Student: The target is an SDR family NAD(P)-dependent oxidoreductase from the Terrabacteria group, possibly one domain of it: MEDEWEVWAIGRHAERFAPGVQWAHTVRDVADEAQMAQAAQSLATHLQTLGDRQVDALVYAVGDITAQKVTEMPLEVWRRILDANLTGAYVATRAFSPLFSPEPHLFYIGAISEKLILPGLSAYATAKAGLEVFAQALAKEQPRWKITVVRPGAVATRFWERVPFRMPPKALQPEDVALRVLEAYYNEQKGALDIIPE

The starting nanobody, numbered sequentially along its chain, is: QVQLQESGGGLVQPGGSLRLSCTASESDYYIVFMGWYRQISGKERELVARIIWRTGNTDYSDSVKGRFTITRDNTKNTVYLQMNSLKRGDTAVYYCNALILQNLVVQNIWGQGTQVTVSS

Predicted starting complex, target first:
């Protein structure tokens, strides 16, 4: 019998994770190598208590957005967006890779980046497009790893509180994205996974 | 709590056929997949067949390909396993299995098991 899913989560507010999370660790900045290394070490210790279990899947779902024209965006905002949407994926992958099983499945939550080439979204679109390229290069480095860039359309989250855009009336629910990720895991689907609201 | 109701097992001669069914209780959740595992006496449980609920995509173990067919009825939350050309080696307890997503929690649900015996 295959083991049940055990979910281990990292985020800025570990205390707010949904029920069913078996291990949680607070990281304030996913682009901070030291914080991520500490999280990886804490998880490694936890996995040892479970009989030296390994990580079968990684989901990188961290994101950040500010819509601001290039001529007006402070550099620190530009860097923050790139760090959350791109740099953190690299940092997380490096920090947790020693814990991976031999053929892990990595999911990077991107966006349909070609639809984001819009005024004010240069940093966000650049980071999400860069994530796609990063994942493709990583797949070539690690041919035994399954790597999927999940590209959802609009999702009903607190994201819309931070942008001057209205959430579309047919936005995806977080469960819609989670369902498609689970399906892709069991289908061993690699490459781009576009999730379009109906 | 989501529960699985199985039926359809029994005794059959080699070369015969059986059809298993499994119904997931109605509740507010998403089915990721449903399927069947089996446990042959003295061995670990093994996947028999699985169907992705949204797409209908199927996955079969090599030992049953061409002989077993899994199908679904979305309107009844029911999965069927048609088992043809049964062999003595197919004798096992067959467990319905579902992976569900409810309130962002992934749950692996198992049926009680049904005996399939292939014997002359």
């Amino acid at each position: 019998m295959e083991d049940e899913w055990e979910v281990w989560a990292i985020g800025r507010h570990a205390e707010r994770f949904a029920p069913g999370v078996q291990w949680a660790h607070t990281v304030r900045d996913v682009a901070d190598e030291a914080q991520m290394a500490q999280a990886a070490q804490s998880l490694a210790t936890h996995l040892q208590t479970l009989g030296d279990r390994q990580v079968d899947a990684l989901v990188y779902a961290v994101g950040d957005i500010t819509a601001q024209k290039v001529t007006e965006m402070p550099l620190e905002v530009w860097r923050r967006i790139l760090d959350a949407n791109l740099t953190g994926a690299y940092v997380a992958t490096r920090a947790f890779s020693p814990l991976f099983s031999p053929e892990p499945h990595l999911f990077y939550i991107g966006a349909i980046s070609e639809k984001l080439i819009l005024p004010g979204l240069s940093a966000y679109a650049t980071a999400k497009a860069g994530l796609e390229v990063f994942a493709q290069a990583l797949a070539k480095e690690q041919p035994r790893w399954k790597i999927t860039v999940v590209r959802p359309g609009a999702v009903a989250t607190r994201f819309w509180e931070r942008v001057p855009f209205r959430m579309p009336p047919k936005a995806l629910q977080p469960e819609d994205v989670a369902l498609r990720v689970l399906e892709a895991y069991y289908n061993e689907q690699k490459g781009a996974l576009d999730i379009i609201p109906e | 709590q989501v529960q699985l109701q199985e039926s359809g097992g029994g005794l059959v001669q080699p070369g015969g056929s059986l059809r298993l069914s499994c119904t997931a209780s109605e509740s507010d959740y998403y089915i990721v997949f449903m399927g069947w595992y089996r446990q042959i006496s003295g061995k670990e449980r093994e996947l028999v067949a699985r169907i992705i609920w949204r797409t209908g995509n199927t996955d079969y173990s090599d030992s049953v390909k061409g002989r077993f067919t899994i199908t679904r009825d979305n309107t009844k939350n029911t999965v069927y396993l048609q088992m043809n050309s049964l062999k003595r080696g197919d004798t096992a307890v067959y467990y319905c299995n579902a992976l569900i997503l409810q309130n962002l929690v992934v749950q692996n649900i198992w049926g009680q098991g049904t005996q399939v015996t292939v014997s002359s």

Tutor: Every structure and outcome here is predicted by a model, and none is measured.

Student: Is binding better after p.Arg50Asn in CDR2 and p.Leu104Pro in CDR3?

Tutor: No, it is predicted to be far worse. In the parent sequence, the best design so far, Arg50 grazes target Tyr186 and Leu104 rests on target Pro174 and Glu175. The candidate has no reliable pose. Proline may distort the loop, but either mutation could be responsible.

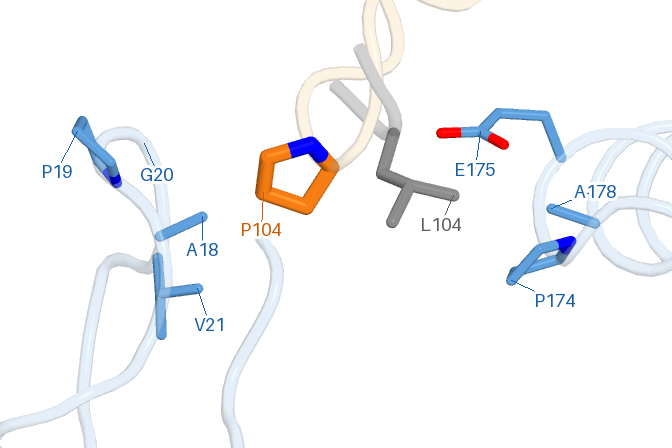
Binder p.Leu104Pro near target Pro174 and Glu175, with the old side chain gray, the new one orange and target residues blue. Each close-up shows one of several predicted models, with close polar atoms joined by dashes; a bond that most other predictions lack is treated as absent in the text.

Student: Does the candidate with p.Arg54Met and p.Leu101Ile retain, exceed or fall short of the parent's binding?

Tutor: It falls far short in the prediction. CDR2's Arg54 forms a salt bridge with target Glu183, despite lying near the positive target Arg180. CDR3's Leu101 sits against target Glu175, Ala178 and Leu179. Methionine loses the charge and isoleucine branches closer to the backbone; either might explain why no dependable pose emerges.

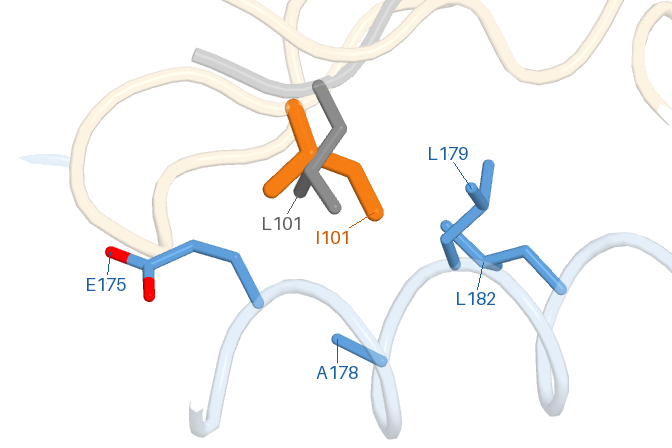
Binder p.Leu101Ile with target Glu175, Ala178, Leu179 and Leu182.

Student: What do p.Phe33His and p.Thr55Ile do to the strength of the complex?

Tutor: They strengthen it in the model, so this becomes the parent sequence. In CDR1, histidine keeps phenylalanine's contact with target Tyr186. Ile55 brushes target Glu183, as threonine does, and also Asn187. Binder Ile52 gains target Tyr186 and binder Asn57 hydrogen-bonds to target Asn187, although binder Val32 loses target Leu179. CDR2 seems to settle more closely.

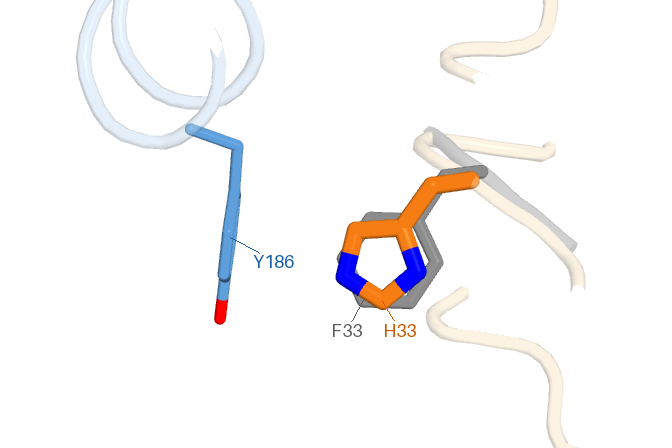
Binder p.Phe33His beside target Tyr186.

Student: What verdict would you give p.Ile52Val with p.Asn103Thr?

Tutor: Unfavourable; predicted binding goes down. Ile52 spans target Glu183, Tyr186 and Asn187, whereas the smaller valine reaches only Glu183. In CDR3, Asn103 has a backbone hydrogen bond with target Glu175, which Thr103 merely skims. Binder Val32 picks up target Tyr186, apparently too little compensation.

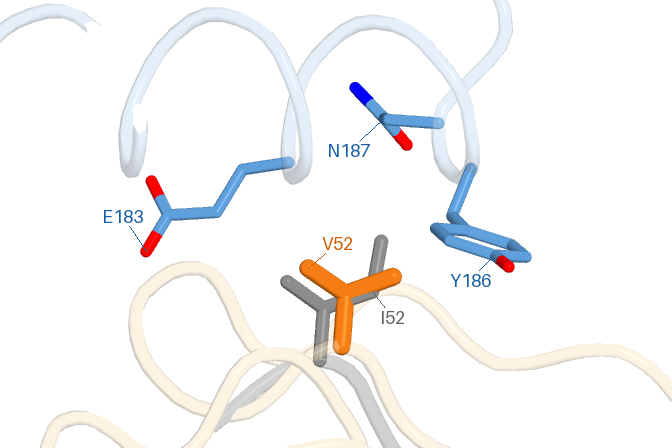
Binder p.Ile52Val with target Glu183, Tyr186 and Asn187.

Student: True or false: with p.Leu99Glu and p.Leu101Met, the candidate binds less tightly than the parent.

Tutor: True, far less tightly by prediction. CDR3's Leu99 lies against target Trp5 and Tyr186. Glutamate hydrogen-bonds to both, but burying a charge among aromatic rings is probably costly. Met101 keeps leucine's contacts except target Leu182, which binder Val106 also loses. Binder Asn108 gives up its hydrogen bond to the backbone of target Asp3.

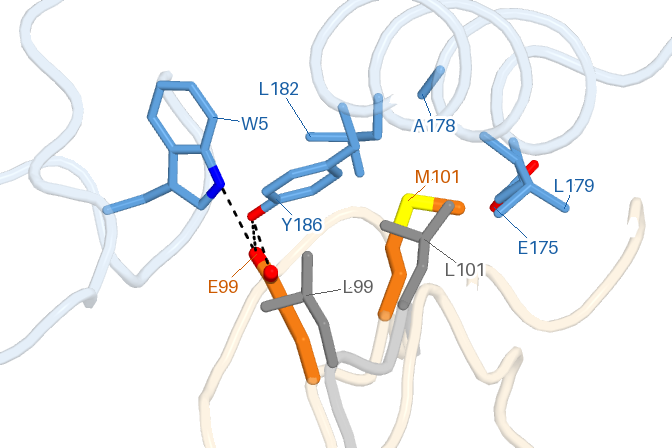
Binder p.Leu99Glu and p.Leu101Met with target Trp5, Ala178, Leu179, Leu182 and Tyr186.

Student: Is binding better after p.Ile52Lys and p.Val106Trp?

Tutor: No, the model rates it far worse and cannot place the nanobody with confidence. Lysine puts a charge where Ile52 meets target Glu183, Tyr186 and Asn187. Tryptophan may be too bulky for the spot that CDR3's Val106 fills against target Trp5 and Leu182.

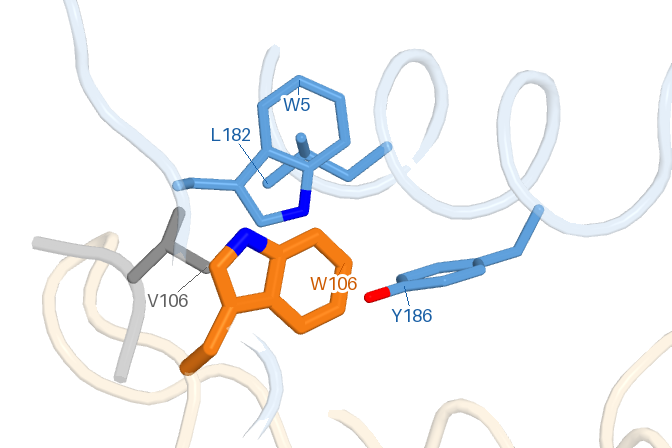
Binder p.Val106Trp with target Trp5, Leu182 and Tyr186.

Student: How does the candidate with p.Ile52Leu and p.Leu104Ile measure up to the parent?

Tutor: It retains about the same predicted binding, and the parent stays. Leu52 keeps target Tyr186 and Asn187, leaving Glu183 to binder Ile55. Ile104 trades target Pro174 for Ala18 and still touches target Glu175, though without the backbone hydrogen bond. These similar side chains seem mainly to redistribute contacts.

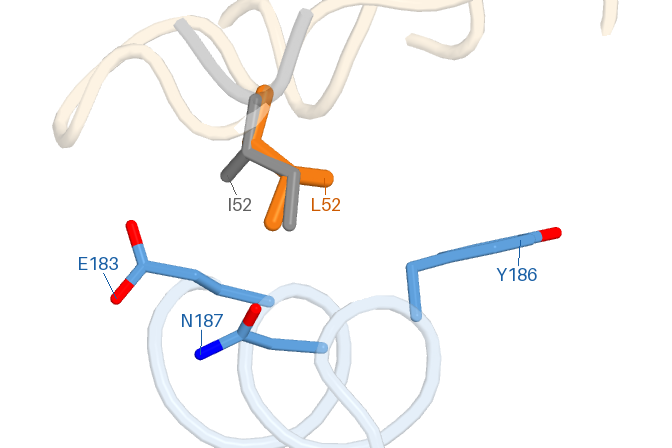
Binder p.Ile52Leu with target Glu183, Tyr186 and Asn187.

Student: What do p.Tyr30Leu and p.Val106Ile do to the complex?

Tutor: They are predicted to strengthen it, and both enter the parent sequence. In CDR1, Leu30 lies on target Glu175 and Leu179 as tyrosine does, and binder Val32 regains target Leu179. Ile106 keeps target Trp5 and Leu182, where its extra carbon may fill the hydrophobic space more snugly. Their separate contributions are unknown.

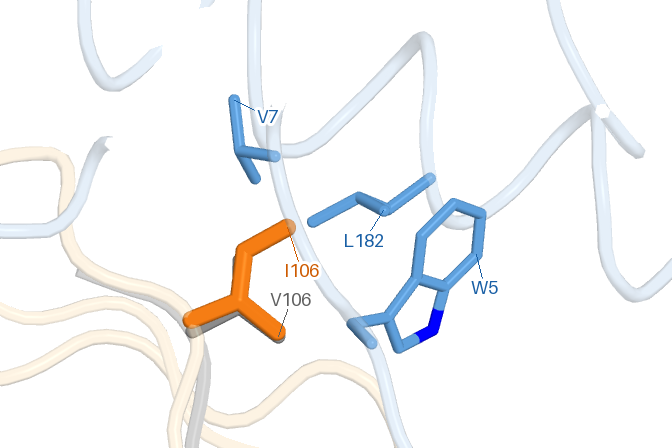
Binder p.Val106Ile with target Trp5, Val7 and Leu182.

Student: What is your verdict on p.Leu30Tyr with p.Leu99Met?

Tutor: Unfavourable; computed binding drops. Tyr30 still meets target Glu175 and Leu179, and Met99 still meets target Trp5 and Tyr186, but binder Val32 loses target Leu179 again. That hints that leucine at 30 lets CDR1 sit closer, although the more flexible methionine could also carry a cost.

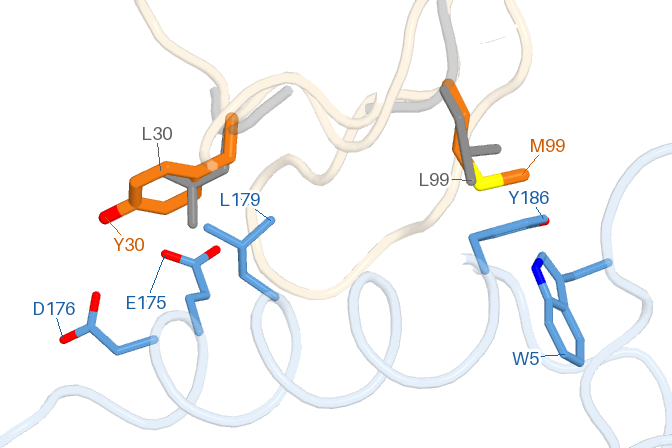
Binder p.Leu30Tyr and p.Leu99Met with target Trp5, Glu175, Leu179 and Tyr186.

Student: True or false: p.Leu30Met, p.Arg54Gln and p.Ile55Ser together loosen binding.

Tutor: True, according to the model. Met30 and Ser55 keep the same partners, and binder His33 gains a hydrogen bond to target Asp3. Gln54 has a backbone hydrogen bond with target Glu183 in place of the salt bridge, and leaves target Arg180. Escaping that like charge may not repay the lost ion pair.

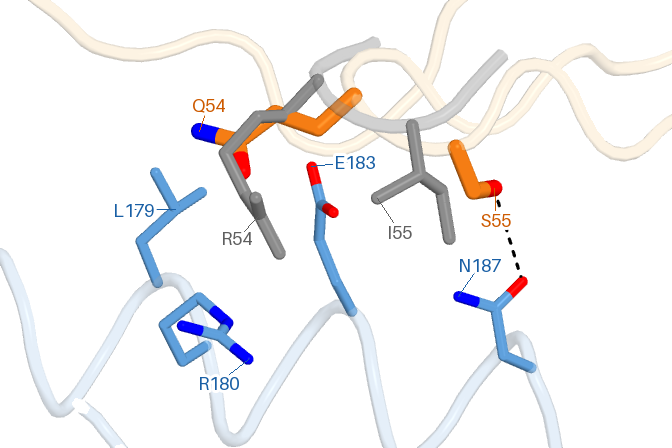
Binder p.Arg54Gln and p.Ile55Ser with target Arg180, Glu183 and Asn187.

Student: Is binding better after p.Ile52Phe and p.Gln102Ala?

Tutor: No, it is expected to be worse. Phe52 holds target Tyr186 but loses Glu183 and Asn187, perhaps because a flat ring fits this spot poorly. CDR3 position 102 only grazes target Glu175 with either side chain, so the visible loss is at 52.

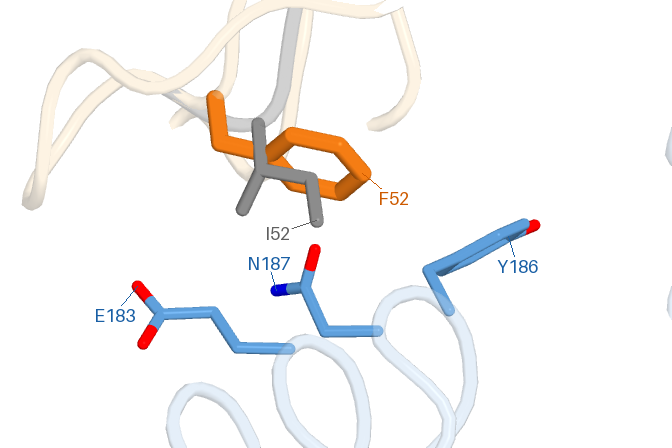
Binder p.Ile52Phe with target Glu183, Tyr186 and Asn187.

Student: Do p.His33Tyr and p.Ile55Asp retain, exceed or fall short of the parent's binding?

Tutor: They roughly retain it in the prediction, so neither is adopted. Tyr33 is another ring against target Tyr186. Asp55 turns a glancing contact with target Asn187 into a hydrogen bond, while binder Ile52 loses target Tyr186 and Asn187. Gain and loss plausibly cancel.

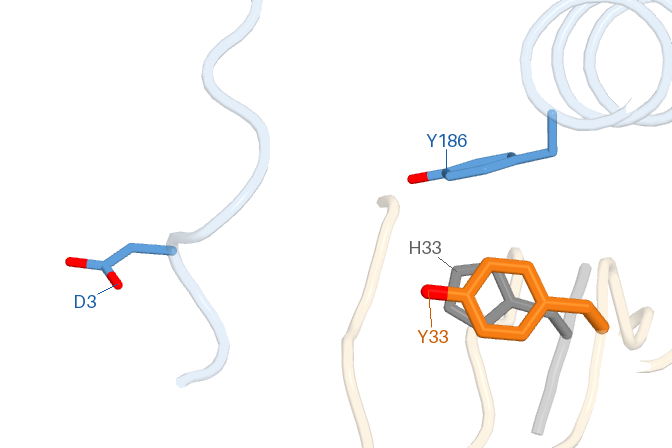
Binder p.His33Tyr with target Asp3 and Tyr186.

Student: What do p.Arg50Asn, p.Asn57Gln and p.Leu101Asn do to the strength of the complex?

Tutor: They greatly weaken the modelled complex, leaving its arrangement uncertain. In this parent, Arg50 forms a salt bridge with target Asp3 and leans on target Tyr186, while Asn57 hydrogen-bonds to target Asn187. Both are disturbed, and a polar amide at 101 seems ill suited to target Ala178, Leu179 and Leu182.

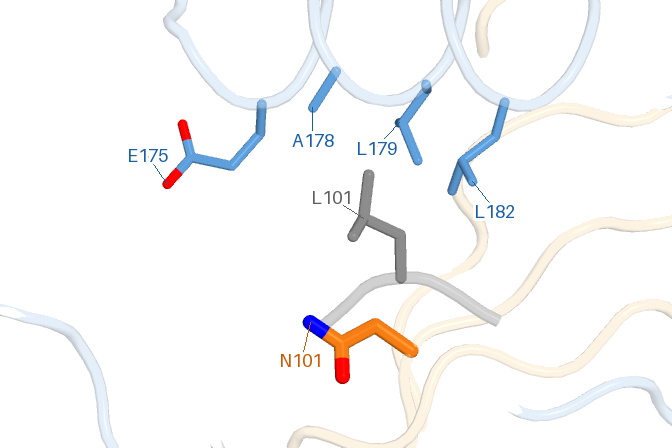
Binder p.Leu101Asn with target Glu175, Ala178, Leu179 and Leu182.

Student: What verdict do p.Arg54Lys, p.Ile55Ser and p.Asn108Phe get?

Tutor: Unfavourable; binding is predicted to fall. Lys54 stays near target Arg180 without bridging to target Glu183, so positive charge alone seems insufficient. Ser55 brushes only target Asn187, and binder Ile52 loses target Tyr186. In CDR3, Phe108 lies along target Asp3, Glu4 and Trp5 but forfeits the hydrogen bond to that aspartate's backbone.

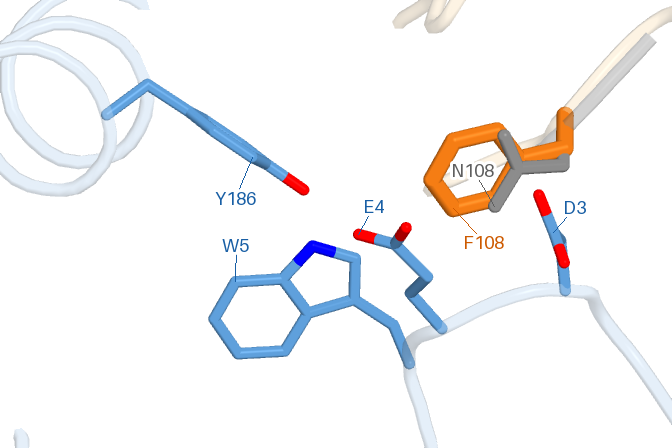
Binder p.Asn108Phe with target Asp3, Glu4, Trp5 and Tyr186.

Student: True or false: the candidate with p.Arg54Glu, p.Leu101Glu and p.Leu104Phe binds less tightly.

Tutor: True, by a wide predicted margin, and no trustworthy pose results. On the parent's geometry, Glu54 would face target Glu183, and Glu101 would meet a hydrophobic patch beside target Glu175, so repulsion is likely. Phe104 also adds bulk where leucine meets target Pro174 and Glu175.

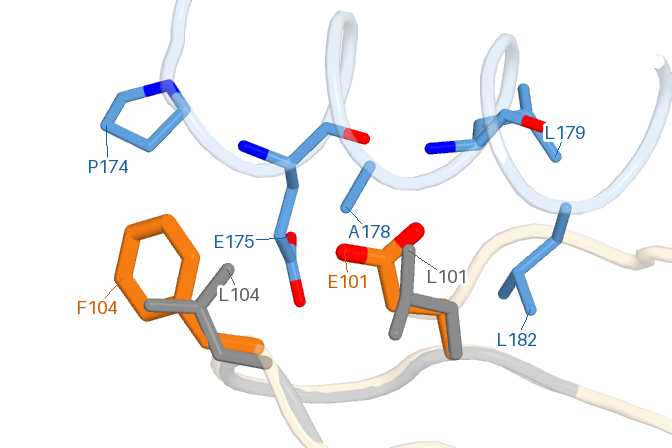
Binder p.Leu101Glu and p.Leu104Phe laid onto the parent's pose, with target Pro174, Glu175, Ala178, Leu179 and Leu182.

Student: Is binding better after p.Asp28Thr, p.Ile52Leu and p.Leu104Met?

Tutor: Yes, it is predicted to be better, and all three carry forward. Met104 keeps target Pro174 and Glu175, backbone hydrogen bond included, and extends to target Ala178. Leu52 keeps only target Asn187, while binder Ile55 settles onto target Glu183. CDR1 position 28 has no lasting contact either way. Methionine's reach may help, but its effect is not isolated.

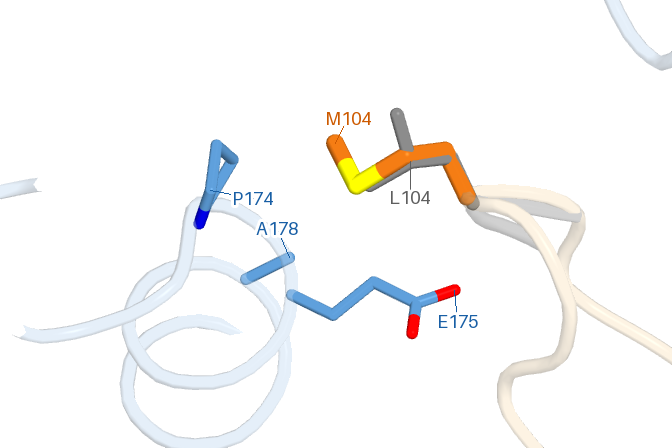
Binder p.Leu104Met with target Pro174, Glu175 and Ala178.

Student: Which design is best overall?

Tutor: That one, with a confidently modelled interface and far better predicted binding than the start. It carries p.Asp28Thr, p.Tyr30Leu, p.Phe33His, p.Ile52Leu, p.Thr55Ile, p.Leu104Met and p.Val106Ile: QVQLQESGGGLVQPGGSLRLSCTASESTYLIVHMGWYRQISGKERELVARILWRIGNTDYSDSVKGRFTITRDNTKNTVYLQMNSLKRGDTAVYYCNALILQNMVIQNIWGQGTQVTVSS

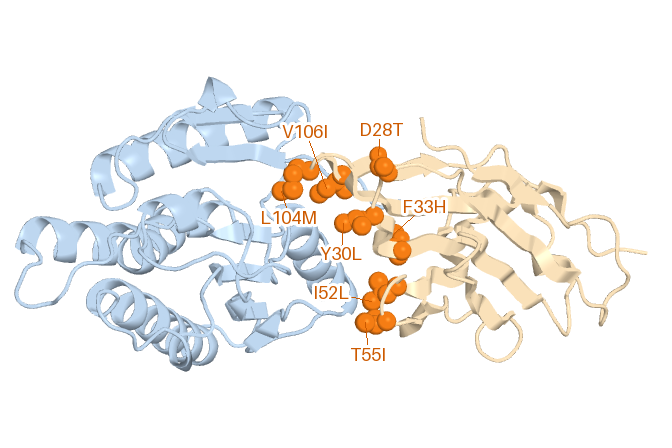
The whole final complex, target pale blue and binder pale orange, with side chains that differ from the start as orange spheres.

Student: What does this target want from a binder?

Tutor: The predictions favour covering its helical surface from Pro174 to Asn187, plus nearby Trp5, with medium-sized hydrophobic side chains. On the binder, that means leucine at 30, 99 and 101, valine at 32, isoleucine or leucine at 52, methionine at 104 and isoleucine at 106. A ring at 33 meets target Tyr186, as does binder Arg50.

They also favour keeping the polar links: binder Arg54 to target Glu183, binder Asn57 to target Asn187, binder Asn103 to target Glu175 and binder Asn108 to target Asp3.

They argue against replacing binder Arg50, Arg54 or Leu101, against charges at 52 or 99, large rings at 52, 104 or 106, and proline at 104. Every candidate combines mutations, so each preference is an inference.